# Designing a minibinder against 7,8-dihydroneopterin aldolase

The target is 7,8-dihydroneopterin aldolase from Coriobacteriia.

Target sequence: MDAIVISDLEVFAYHGVFPEENALGQKLLVSLRLEVDLRPAGERDDLSASVDYGAVCRLADGFLRAHVFKLIEAAAEGLASEILAQFPTVEAVEVQIKKPWAPIGLPLAYAGVEIRRERRR

Starting binder: GLKERGLFLAKQIKENIDELEEHHGKKKAKKLLKLAKDFEKGVPKLRGKAQKKFTESFLKKIVDVLRKQ

The predicted pose of the binder on its target:
């Protein structure tokens, strides 16, 4: 399936289970793969047949700033649902959220989640 | 454990101080940096319950700095 790809969008947000995370915040890295048939837009140079990825980025940033989730799984689930609701031409969305400041007491580059949600019916 | 979580947070504050200044302001960022550096210097000198209490105090101070006006 053709897709629009957004890689490592930086969103400063306050998700997490620990009070210091909710107070300090952190930069999340958000990647999206928007499955959409790109042929009509590409053949006709027609933005209305594609997806405005700038609008998707602004939606992702706004959504993640407007909520404080305990789990990045919940943040990813909510974001996927919102993208599918707001962008009807997207047939499926993959959401990756990387949390570079995961305070688990062990060294790591990041902890993260990846989900894929399809438009139903 | 708790000590390792505190050390990780201190390291993140130090490595990301410019971004923290952008989002929290210069005054709060300066306090966070001092707390992080003091924690890194102090925590290895302690053991057992004293180390745990010191770490819990550090974590609480981080929250307090960020929630003061």
């Amino acid at each position: 399936m053709d897709a629009i790809v957004i890689s490592d969008l930086e969103v400063f947000a306050y998700h997490g289970v620990f009070p210091e995370e909710n107070a300090l915040g952190q930069k999340l890295l958000v990647s999206l793969r928007l499955e959409v048939d790109l042929r009509p837009a590409g053949e006709r140079d027609d933005l209305s047949a594609s997806v405005d990825y700038g609008a998707v980025c602004r939606l992702a940033d706004g959504f993640l700033r407007a909520h404080v989730f305990k789990l990045i799984e919940a943040a990813a689930e909510g974001l996927a649902s919102e993208i599918l609701a707001q962008f009807p031409t997207v047939e499926a969305v993959e959401v990756q959220i990387k949390k570079p400041w995961a305070p688990i007491g062990l060294p790591l580059a990041y902890a993260g989640v990846e989900i894929r949600r399809e438009r139903r019916r | 454990g708790l000590k390792e979580r505190g050390l990780f947070l201190a390291k993140q504050i130090k490595e990301n101080i410019d971004e923290l200044e952008e989002h929290h302001g210069k005054k709060k960022a300066k306090k966070l940096l001092k707390l992080a550096k003091d924690f890194e210097k102090g925590v290895p000198k302690l053991r057992g319950k004293a180390q745990k209490k010191f770490t819990e105090s550090f974590l609480k101070k981080i929250v307090d700095v960020l929630r003061k006006q």

Every structure here, and every gain, loss or tie, is computed rather than measured.

## 1. R5→W + H23→W

Problem: What does R5→W + H23→W, in binder helix 1, do to the interaction?

Solution: Nothing notable is predicted, so the starting binder remains the current lead. W5 trades arginine's salt bridge to target E20 for a hydrogen bond and reaches target E21 and P103, while W23 adds target R65. More contact does not guarantee a better design.

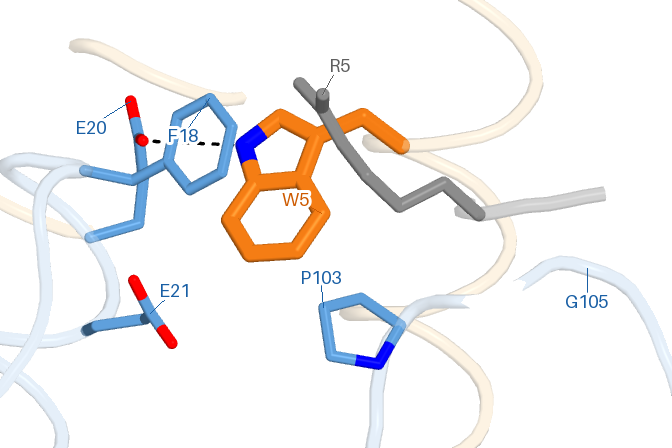
R5→W, with the old side chain gray, the new one orange, and target F18, E20, E21 and P103 blue. Dashes in these pictures mark polar contacts in a single prediction; the description keeps to bonds found in a majority of the models.

## 2. R5→H + R67→K

Problem: Is R5→H + R67→K likely to reinforce the interaction?

Solution: No, it is likely left as is. H5 still rests against target F18 without the salt bridge, and K67 gives up only glancing contacts from helix 3.

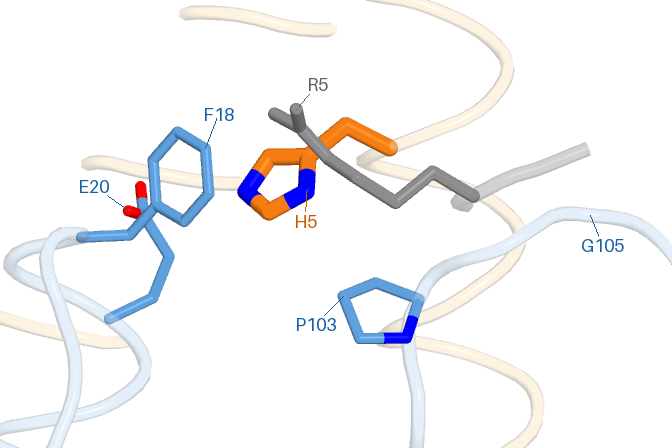
R5→H beside target F18 and E20.

## 3. R5→H + K49→E + R67→K

Problem: Does R5→H + K49→E + R67→K leave binding intact?

Solution: Yes, predicted binding is essentially untouched. H5 meets target F18 and hydrogen-bonds to target E20. Neither E49 nor K67, both in helix 3, makes a lasting contact with the target.

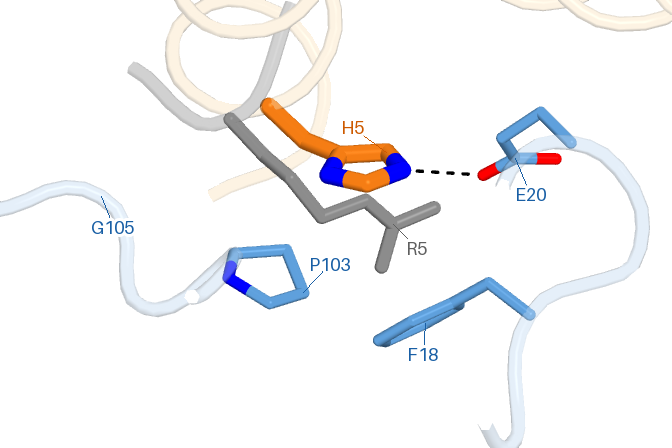
R5→H with target F18, E20 and P103.

## 4. Q12→Y + H24→D

Problem: How does Q12→Y + H24→D, in helix 1, affect the interaction?

Solution: The modelled interaction holds. Y12 keeps target W101, adds target L24 and Q26, and hydrogen-bonds to the target's G25 backbone. D24 disengages, while binder N16 and E19 lose packing against target W101 and K27, respectively. Gains and losses may cancel.

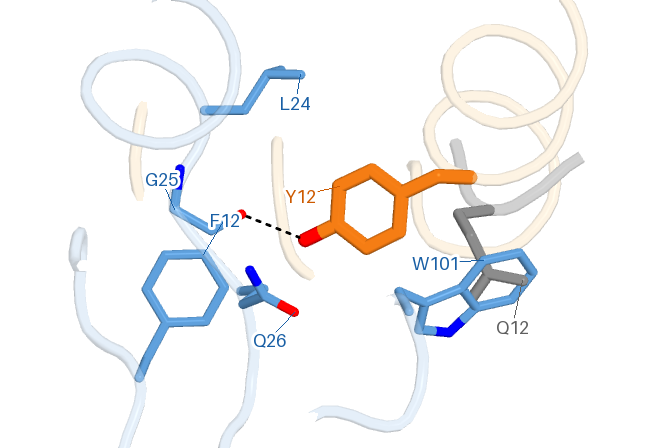
Q12→Y among target L24, G25, Q26 and W101.

## 5. H24→V

Problem: Should we expect H24→V to reinforce the interaction?

Solution: No, it is predicted to stay level. Valine loses histidine's contact with target Y14 and its hydrogen bond to the target's L24 backbone, suggesting that both are dispensable here.

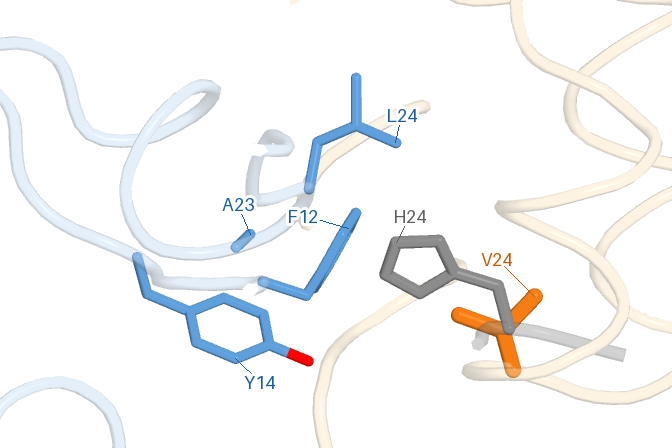
H24→V near target Y14 and L24.

## 6. H24→R + R67→W

Problem: Does binding survive H24→R + R67→W intact?

Solution: No, predicted binding is severely impaired. Larger side chains replace H24, beside target Y14, and the peripheral R67. The binder cannot be placed reliably, so contacts offer no explanation.

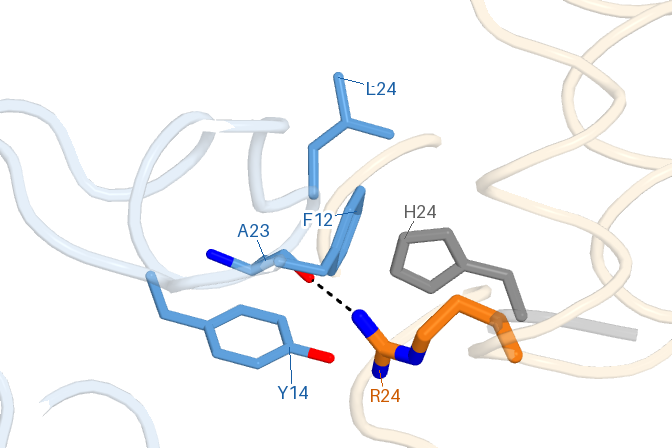
H24→R near target Y14, A23 and L24.

## 7. R5→N + E19→F

Problem: What does R5→N + E19→F, in helix 1, do to the interaction?

Solution: It loosens the modelled interaction greatly, leaving no trustworthy structure. Removing the salt bridges to target E20 and K27 without suitable replacement contacts may contribute, but neither mutation is isolated.

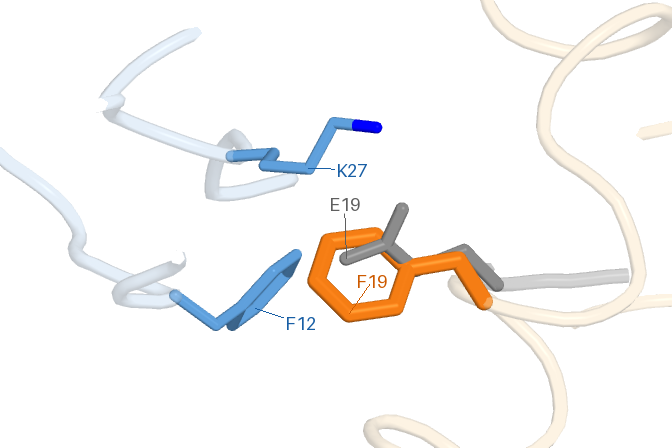
E19→F beside target F12 and K27.

## 8. R5→K + H23→L

Problem: Is the interaction likely to be reinforced by R5→K + H23→L?

Solution: No, it is likely to be badly undermined. K5 preserves the positive charge, while L23 removes a ring that lies against target F12. The resulting complex is too uncertain to reveal a cause.

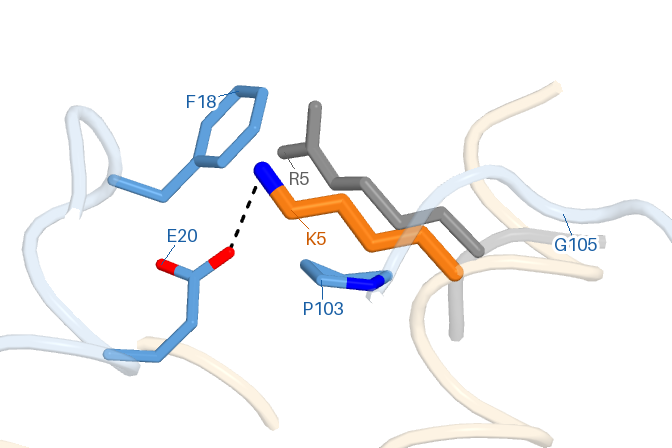
R5→K beside target F18 and E20.

## 9. R5→H + K49→E

Problem: Does R5→H + K49→E preserve binding?

Solution: Yes, computed binding is about the same. H5 keeps target F18 and hydrogen-bonds to target E20 in place of the salt bridge. The charge reversal at binder position 49 lies off the interface.

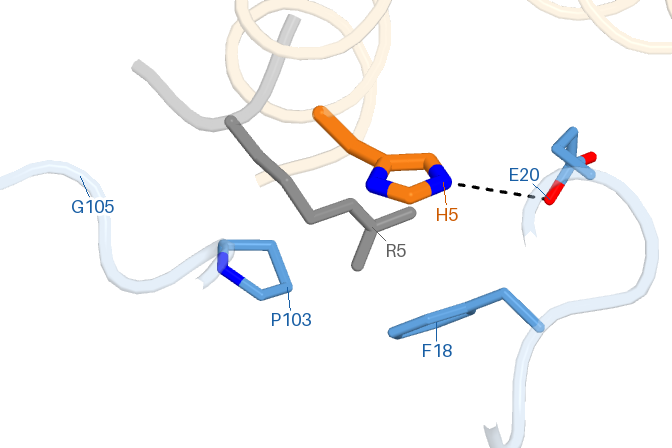
R5→H near target F18, E20 and G105.

## 10. R5→W + E19→W

Problem: What happens to the interaction with R5→W + E19→W?

Solution: It is predicted to hold. Both salt bridges go, as in variant 7, but W5 spreads over target F18, E20, E21 and P103, and W19 over target E10, F12 and K27. Broader packing may compensate.

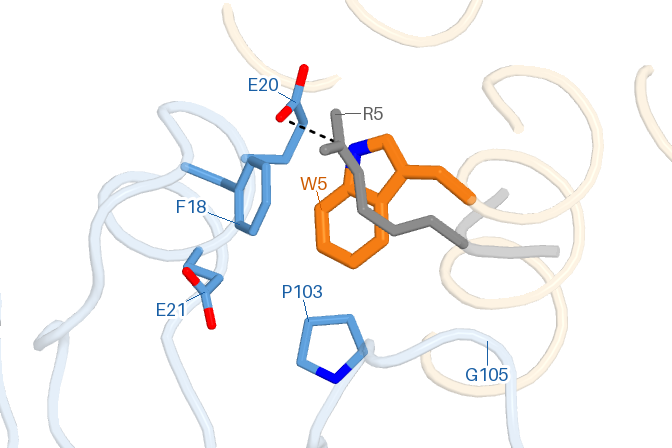
R5→W among target F18, E20, E21 and P103.

## 11. L9→W + E19→L

Problem: Is L9→W + E19→L, in helix 1, likely to reinforce the interaction?

Solution: Yes, it is predicted to, and this variant becomes the current lead. Where L9 meets only target E20, W9 hydrogen-bonds to it and also covers target E21, L24, W101 and P103. L19 keeps target F12 but loses the salt bridge. The broad indole ring plausibly helps, though the mutations arrive together.

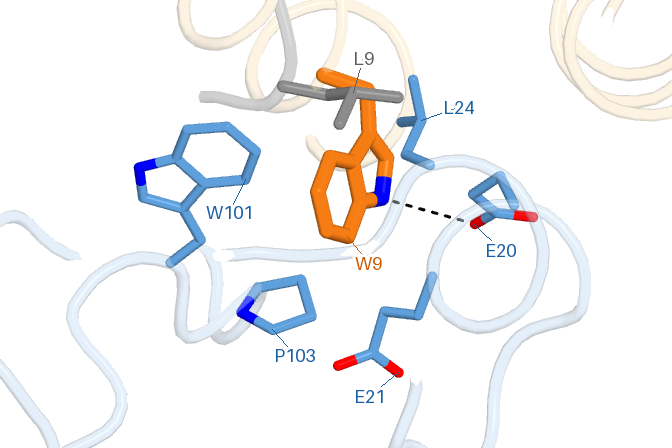
L9→W among target E20, E21, L24, W101 and P103.

## 12. D64→E + L66→A

Problem: Does D64→E + L66→A, in helix 3, leave binding intact?

Solution: Yes, predicted binding is essentially unchanged, and the current lead stays. Binder position 64 remains off the interface, and A66 still reaches target A23 and L24, so leucine's bulk seems unnecessary.

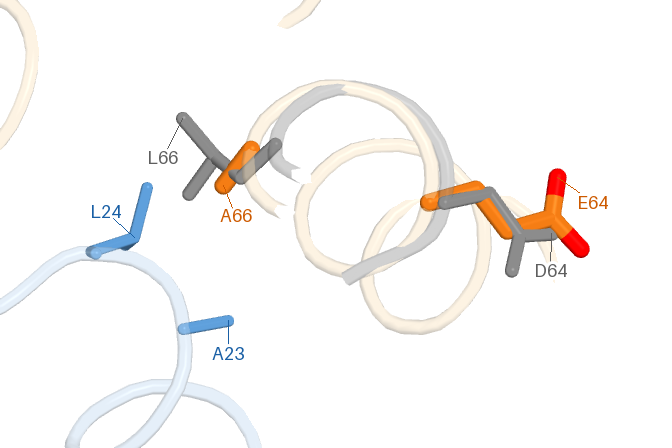
L66→A and D64→E with target A23 and L24.

## 13. R5→H + W9→K + L66→A

Problem: What does R5→H + W9→K + L66→A do to the interaction?

Solution: It tightens the modelled interaction, and all three mutations carry forward. Their own contacts do not explain this: H5 swaps the salt bridge for a hydrogen bond, K9 keeps only target E20, and A66 only target A23. Elsewhere, binder K11 and E15 engage target W101 as N16 leaves it, and binder L19 gains target K27, so a shifted fit may be responsible.

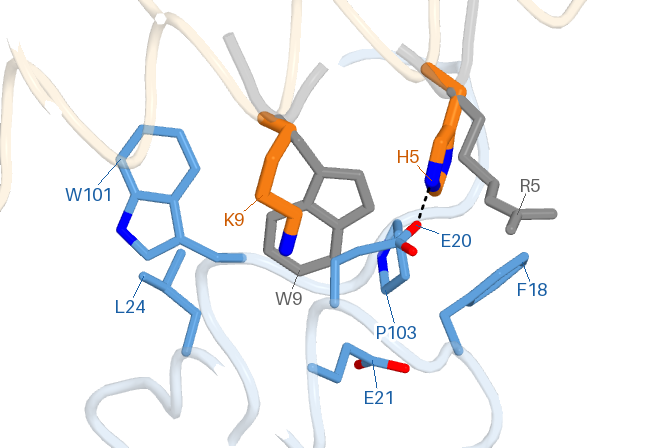
W9→K and R5→H with target F18, E20, W101 and P103.

## 14. K11→G + L19→M

Problem: Should K11→G + L19→M, in helix 1, reinforce the interaction?

Solution: No, it is predicted to undermine it severely. M19 retains target F12 and K27, but G11 only grazes target W101. That lost packing, or glycine's tendency to destabilize helices, could be the cause, although methionine cannot be excluded.

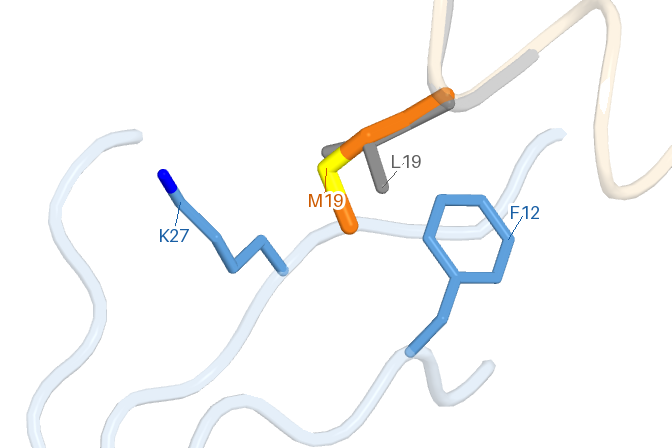
L19→M beside target F12 and K27.

## 15. H5→M + Q12→F

Problem: Does H5→M + Q12→F keep binding intact?

Solution: Yes, and predicted binding improves, making this the current lead. M5 moves from target F18 and E20 to P103. Binder F12 extends from target W101 to L24 and Q26, a largely nonpolar patch that may suit an aromatic ring. Tyrosine reaches it in variant 4 without a net gain, so the credit stays with the pair.

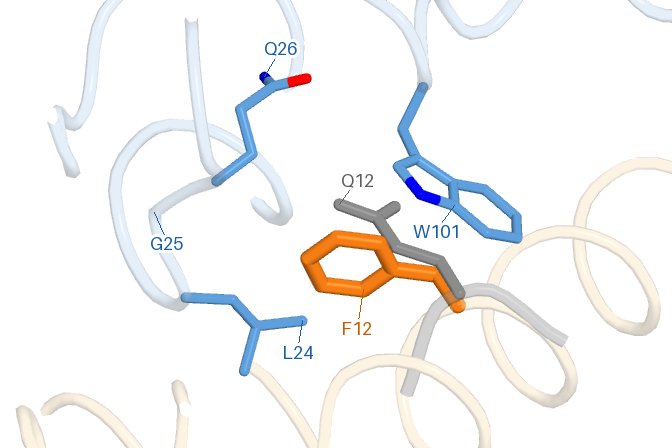
Q12→F among target L24, Q26 and W101.

## 16. L32→M

Problem: How does L32→M, in helix 2, change the interaction?

Solution: Nothing notable is predicted, so leucine stays. Both hydrophobic side chains touch target L24, apparently serving equally well.

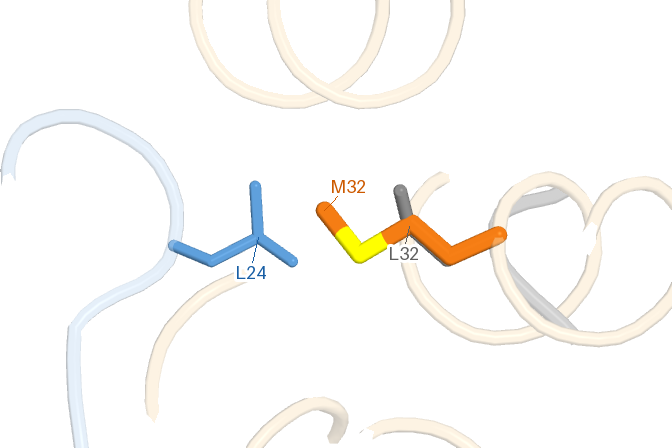
L32→M beside target L24.

## 17. K9→W

Problem: Is K9→W likely to reinforce the interaction?

Solution: Yes, the computed interaction strengthens, and this variant becomes the current lead. Lysine touches only target E20, whereas tryptophan also spans target E21, L24 and P103. This single mutation isolates the benefit, probably from wider packing, and suggests that variant 13 improves despite losing tryptophan.

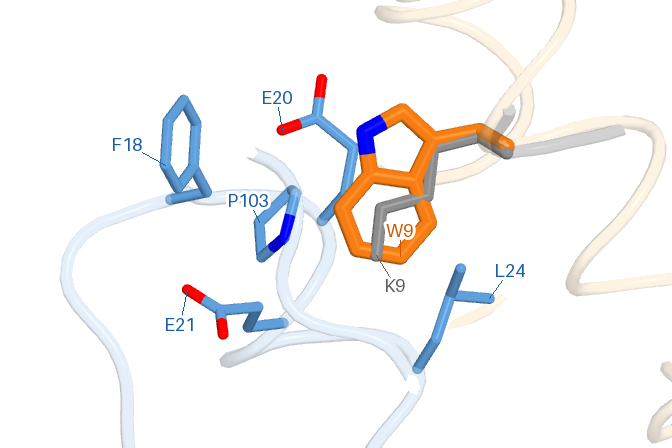
K9→W among target E20, E21, L24 and P103.

## 18. N16→L + L19→W + H23→M

Problem: Does N16→L + L19→W + H23→M, in helix 1, leave binding intact?

Solution: No, it sharply impairs predicted binding. L16 settles against target W101, W19 adds target E10, and M23 keeps target F12. These contacts do not account for the drop.

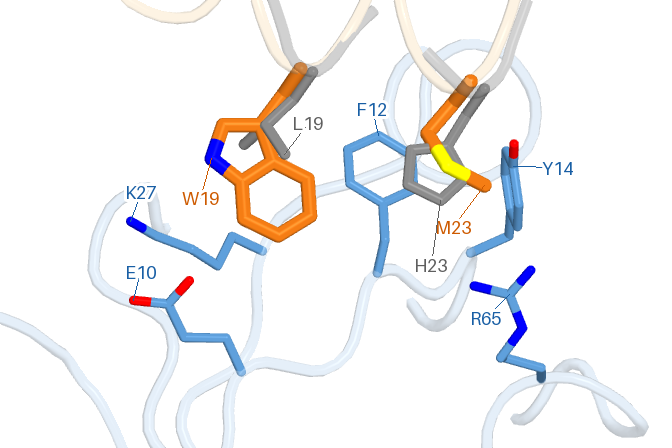
L19→W and H23→M with target E10, F12 and K27.

## What this target wants

The best design is variant 17, predicted to be far better than the start. It carries R5→M + L9→W + Q12→F + E19→L + L66→A.

Final binder: GLKEMGLFWAKFIKENIDLLEEHHGKKKAKKLLKLAKDFEKGVPKLRGKAQKKFTESFLKKIVDVARKQ

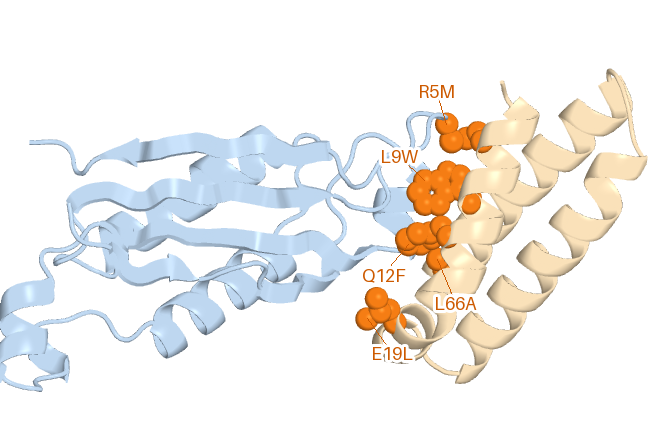
The final complex, with the target pale blue, the binder pale orange and side chains that differ from the start as orange spheres.

The predictions favor broad packing from helix 1 across target L24 and the target's W101–P103 loop. Tryptophan at binder position 9 has the clearest support, while binder F12 and M5 are favored as a pair. Binder F8, K11 and E15 also meet that loop, and binder L19 and H23 cover the target's strand residue F12. On helix 3, nonpolar L59, V63 and A66 lie along the target's P19–L24 helix, with alanine sufficient at 66. Neither starting salt bridge appears essential.

The predictions argue for caution with glycine at binder position 11, leucine or methionine at 23, and the pairs H24→R + R67→W and R5→N + E19→F. Each accompanies a large predicted loss, though no single mutation is isolated as the cause.